Q: The target is a minor capsid protein, possibly a single domain of it: MNILDIFGDHTITAWQTVQTAYGPKKGPERLIQGCMVVEENKLVRDSNGAEIVSTAQAAIPPEAKQDLEPGTMVRLPSGRETTVISVESVEPLSLPLPSFVRLNLA

The starting nanobody, numbered sequentially along its chain, is: EVQLVESGGGLVQPGGSLRLSCAASGGISSDLIVGWFRQAPGKEREFVAAIKLSTGSSAYADSVKGRFTISADNSKNTAYLQMNSLKPEDTAVYYCAKIDPGDPSDWGQGTLVTVSS

A: All the structures and binding effects that follow come from computation rather than measurement.

Q: What does D31N do to the starting nanobody?

A: It is predicted to leave binding about the same, so the starting design remains the reference. In CDR1, the aspartate only grazes target H10, and the asparagine grazes H10 and V37. The charge seems to matter little at this peripheral position.

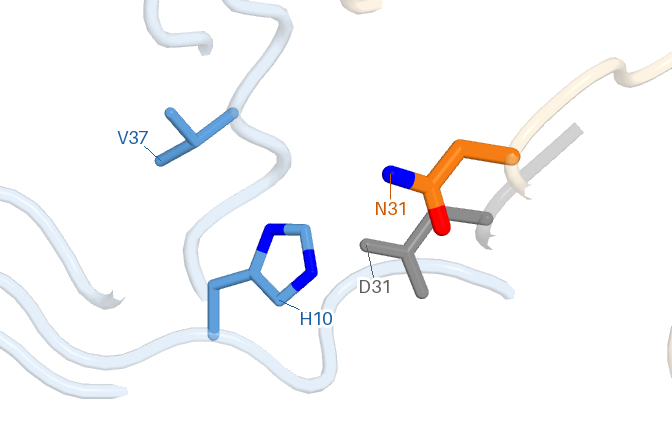
D31N near target H10 and V37, with the old side chain in gray, the new one in orange and target residues in blue. The close-ups each come from a single predicted structure, whose polar contacts are dashed; the discussion ignores those that don't recur across predictions.

Q: And D31L, at the same position?

A: This mutation is predicted to impair binding. The mutant cannot be placed on the target reliably. Since asparagine is tolerated, the position may prefer a polar side chain, though the faint original contact with target H10 explains little.

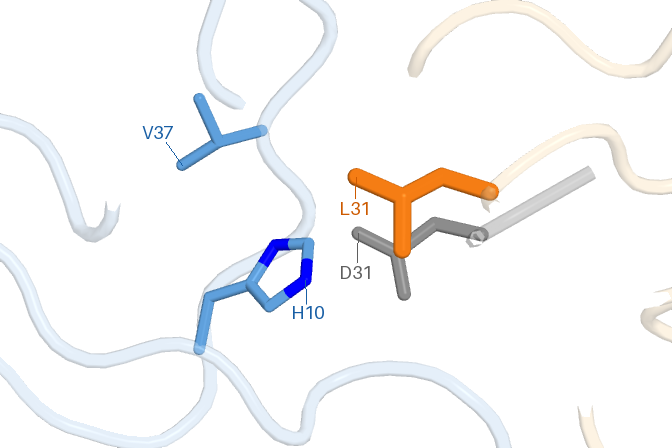
D31L with target H10 and V37.

Q: What about D31N, D100L and G102H together?

A: Predicted binding hardly changes, and the reference stays. In CDR3, binder D100 forms a salt bridge with target K42 but lies near the like-charged E40. Leucine instead meets the target's hydrophobic I3, L4, F7, M36 and F100. Binder H102 hydrogen-bonds to target E40 and K42, and binder N31 to the backbone of target V37, while binder P101 loses target M36. These new contacts bring no net gain.

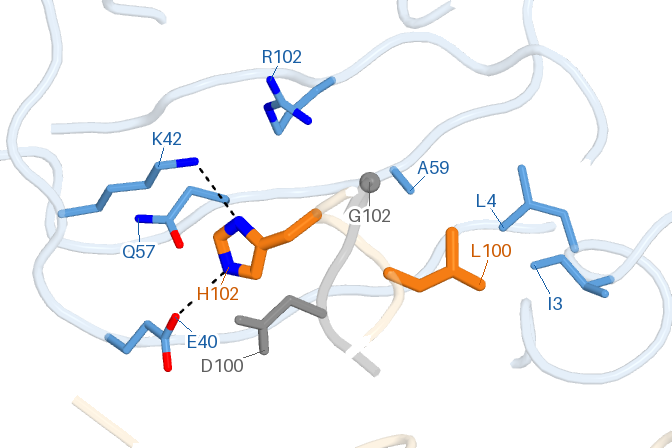
D100L and G102H with target I3, L4, E40, K42 and R102.

Q: How does S57A fare?

A: Binding is predicted to hold steady, so it is not kept. The CDR2 serine brushes target F7, and alanine rests more fully against the ring. That suits a nonpolar surface, but the added contact is probably too small to matter.

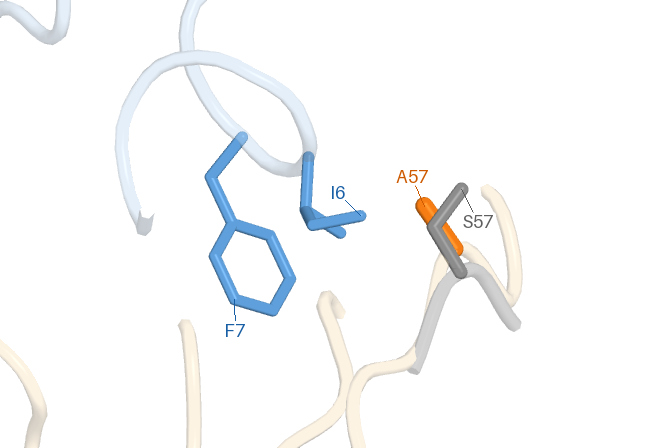
S57A beside target I6 and F7.

Q: What happens with K52L?

A: It is predicted to impair binding severely. The CDR2 lysine lies against target F7 and forms a salt bridge with D9; the leucine mutant has no dependable bound arrangement. Leucine cannot pair with an acid, and its branched shape may also fit poorly.

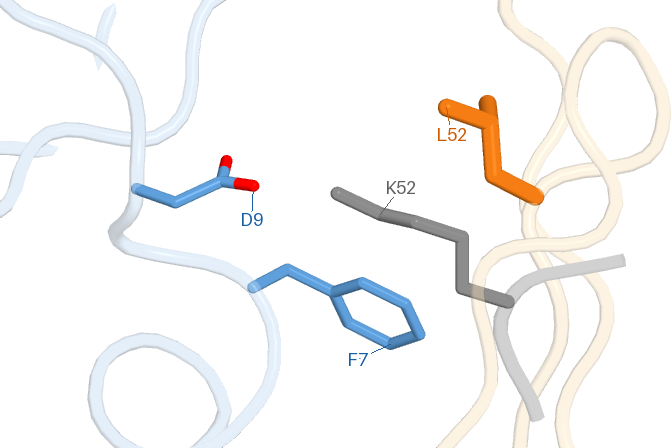
K52L with target F7 and D9.

Q: And S58I?

A: No real change in binding is predicted. Serine and isoleucine both just skim target I6 and F7, so the extra hydrophobic bulk in CDR2 apparently finds little to cover. The starting design is still the reference.

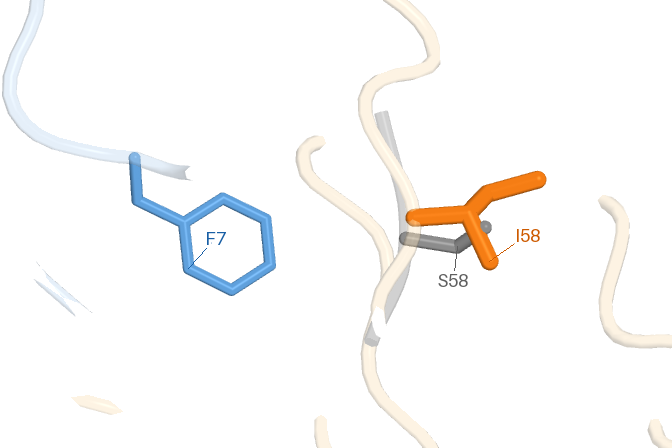
S58I near target F7.

Q: What comes of combining D31I, I33L and S57T?

A: Together they are predicted to impair binding. Binder I31 has no lasting target contact, L33 keeps the isoleucine's contacts with target F7 and M36, and T57 settles against F7. CDR3 shifts too, gaining target F100 and L97, but binder P101 loses target M36 and its backbone hydrogen bond to target R102. That loss may contribute, though no single mutation can be blamed.

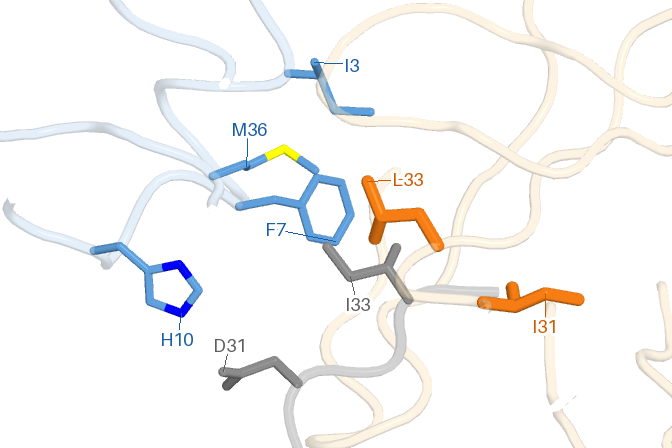
I33L and D31I with target I3, F7, H10 and M36.

Q: What does D100N do?

A: It is predicted to improve binding, and this mutant becomes the reference. The aspartate's salt bridge with target K42 disappears, and asparagine only lightly touches target M36, V38 and E40. The likely benefit is removing a negative charge beside E40 while keeping a small polar side chain.

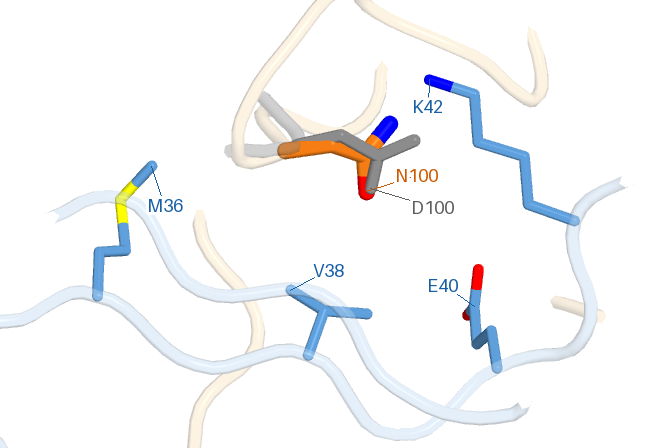
D100N with target M36, V38, E40 and K42.

Q: What if D31N, S58R and P101R are added to that?

A: The combination is predicted to improve binding, so all three enter the reference. Binder P101 lies across target M36, V38 and Q57 through A59. Arginine keeps V38 and the backbone hydrogen bond to target R102, and adds a salt bridge with E40 and a hydrogen bond to Q57.

Binder N31 loses the aspartate's hydrogen bond to target H10, present in the preceding reference, and binder R58 stays marginal. Elsewhere, binder I99 gains target I3, binder D103 gains target V90 and F100, and binder I33 loses target M36. The new polar contacts at 101 are a plausible cause, but P101R is not tested alone.

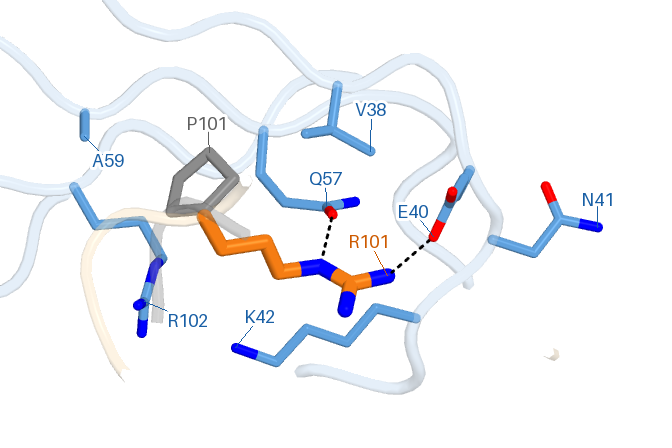
P101R with target V38, E40, Q57 and R102.

Q: How does A59V in the nanobody compare?

A: Predicted binding is essentially unchanged, and alanine stays. Where it grazes target I6 and F7, valine sits against both and M1. CDR3 meanwhile loses target V90 and L93, which may offset the closer fit in CDR2.

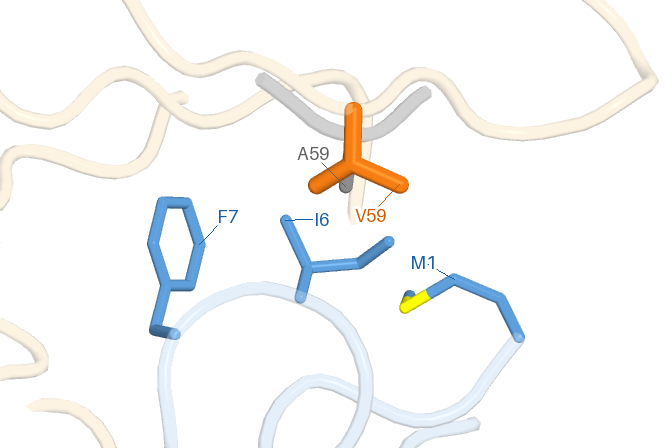
Binder A59V with target M1, I6 and F7.

Q: What about A50I, I51K and A59T?

A: This trio is predicted to impair binding sharply. All three CDR2 positions lie near target F7, with binder A50 directly against it, and the mutant yields no trustworthy complex. Isoleucine might crowd the ring, or lysine might disturb the nanobody's core, but their effects cannot be separated.

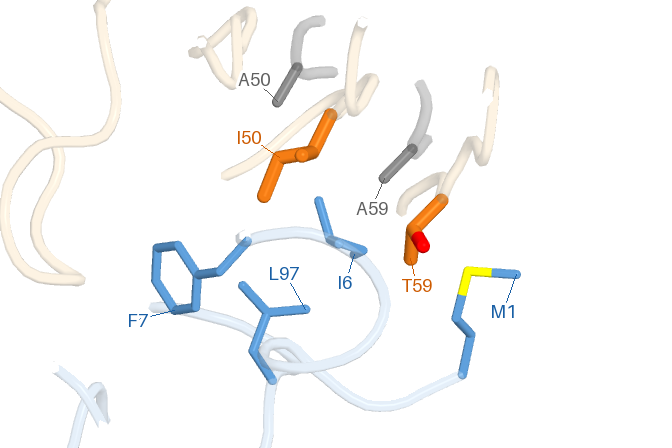
Binder A59T and A50I with target M1, I6, F7 and L97.

Q: And N100R?

A: It is predicted to greatly impair binding. In this reference the asparagine rests on target V38. Arginine forms a salt bridge with target E40 instead, but binder K98 loses its own bridge to E40, and CDR3 slips from target V90 and L93. With binder K98 and R101 already serving that glutamate, another long, positive side chain probably just competes.

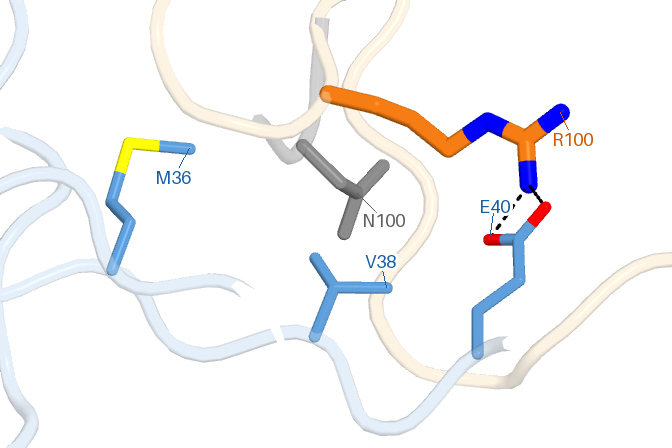
N100R with target M36, V38 and E40.

Q: What does I33V do?

A: The prediction shows little difference in binding, so isoleucine stays. Both side chains contact target F7 from CDR1, suggesting that the smaller branched residue is enough to cover this part of the ring.

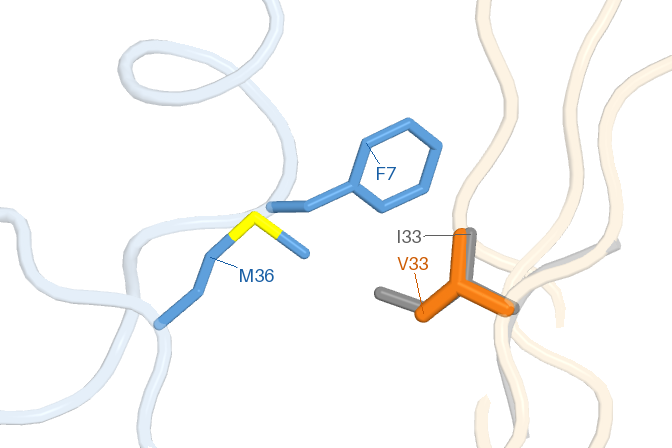
I33V with target F7 and M36.

Q: How do R58W, R101Y and G102I fare together?

A: They are predicted to impair binding heavily, and no credible bound position emerges. Tyrosine cannot reproduce binder R101's salt bridge with target E40. Isoleucine adds bulk where glycine lies close to target I3, M36 and F100, and tryptophan enlarges a marginal position. Any of these could contribute.

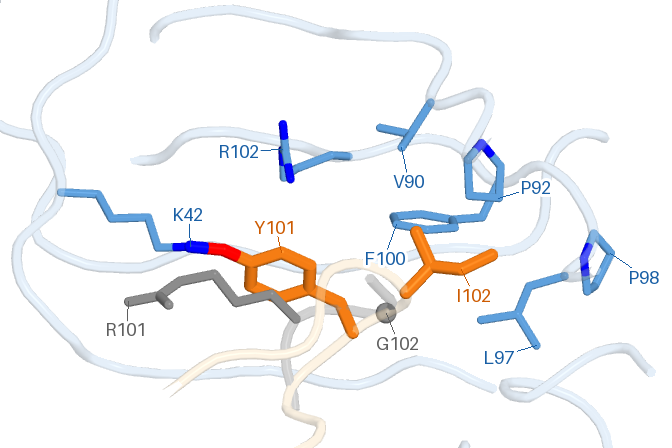
R101Y and G102I with target K42, V90, L97, F100 and R102.

Q: What is the effect of I99M?

A: It is predicted to improve binding, making this mutant the reference. Both CDR3 side chains touch target I3. Framework F47 gains target M1, while binder P104 loses target L93. Flexible, unbranched methionine may fit the hydrophobic surface more comfortably, but the contacts alone do not explain the gain.

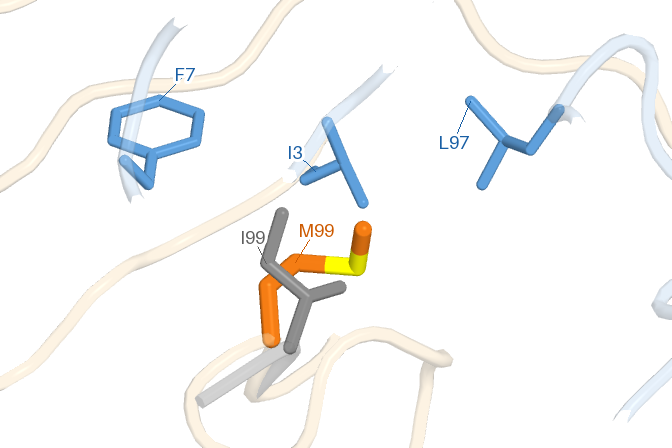
I99M with target I3, F7 and L97.

Q: What about I33F, S57G and M99L?

A: These are predicted to impair binding substantially. Binder F33 reaches target I3 and M36 as well as F7, L99 still touches target I3, and G57 largely gives up the contact that serine has with F7 in this reference. Crowding by phenylalanine, a looser CDR2 or the loss of methionine could be responsible; the contacts do not settle which.

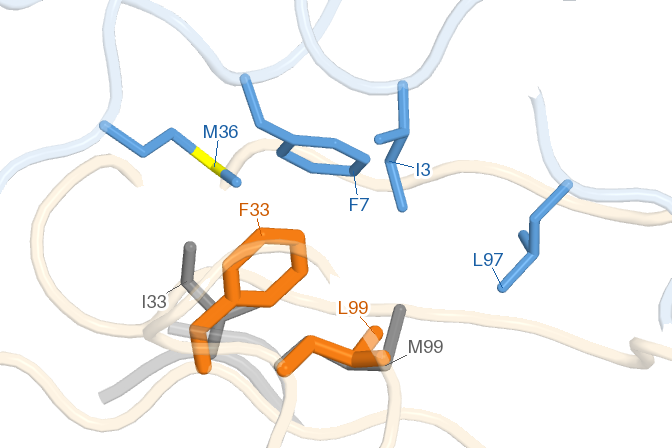
I33F and M99L with target I3, F7, M36 and L97.

Q: And M99D, N100I and R101N?

A: The set is predicted to impair binding drastically, leaving the mutant's placement uncertain. Aspartate puts a charge where methionine meets target I3, isoleucine replaces a small polar residue, and asparagine gives up the salt bridge with target E40. Each is a possible cause.

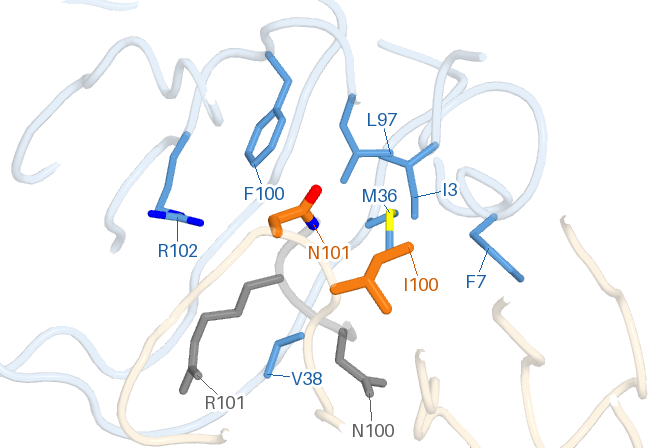
R101N and N100I, laid onto the reference's pose, with target I3, F7, M36, V38, F100 and R102.

Q: What does K52A do?

A: It is predicted to impair binding. Alanine still touches target F7 but loses the salt bridge with D9, and a new hydrogen bond from framework E44 to target S94 does not compensate. With leucine also unfavorable, the lysine's charge is probably what matters.

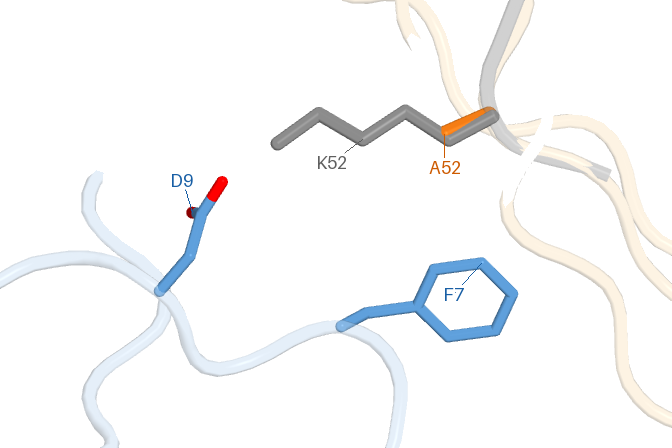
K52A with target F7 and D9.

Q: How does D103E fare?

A: This mutation is predicted to impair binding, so aspartate stays. Glutamate keeps the salt bridge with target R102 and the contact with F100, but loses V90. The longer side chain may fit less well, although other mutants lose V90 without a predicted cost.

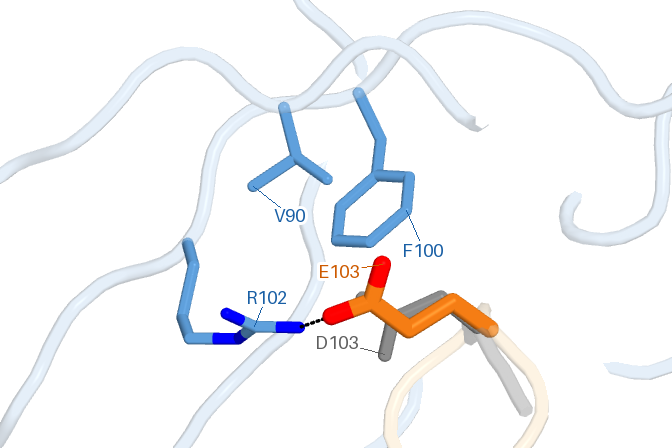
D103E with target V90, F100 and R102.

Q: Which design is best overall?

A: The reference carrying D31N, S58R, I99M, D100N and P101R. It is predicted to bind far better than the start, with moderate confidence in the modelled interface. Its sequence is: EVQLVESGGGLVQPGGSLRLSCAASGGISSNLIVGWFRQAPGKEREFVAAIKLSTGSRAYADSVKGRFTISADNSKNTAYLQMNSLKPEDTAVYYCAKMNRGDPSDWGQGTLVTVSS

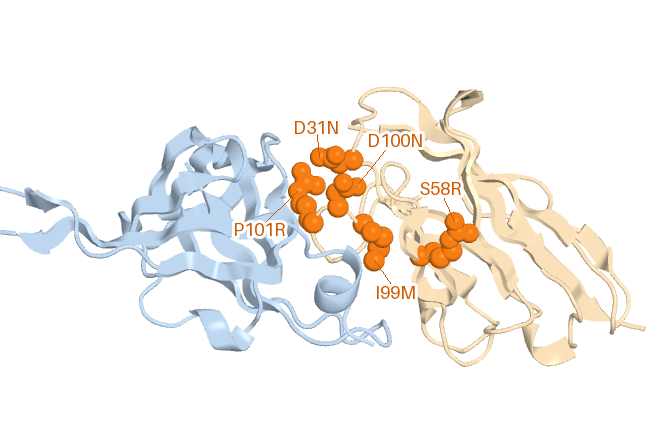
The final complex, with the target in pale blue, the binder in pale orange and side chains that differ from the start as orange spheres.

Q: What does this target want from a binder?

A: The predictions favor well-fitted nonpolar contacts combined with specific charge pairs. Target F7 is surrounded by binder I33, A50, K52 and S57, with binder A59 against neighboring M1 and I6. Small to medium side chains work at 33, 57 and 59, and methionine at 99 suits target I3. Framework F37 and F47, with binder P104, cover the target loop from L95 to L97.

For charge, the predictions favor lysine at binder 52 facing target D9, lysine at 98 and arginine at 101 facing target E40, and the short aspartate at 103 facing target R102. Binder 100 does best with neutral asparagine.

They argue against either charge at binder 100, losing the lysine at 52, lengthening 103 and placing leucine at 31. Added bulk around target F7 brings no predicted gain, and more contacts alone do not mean better predicted binding.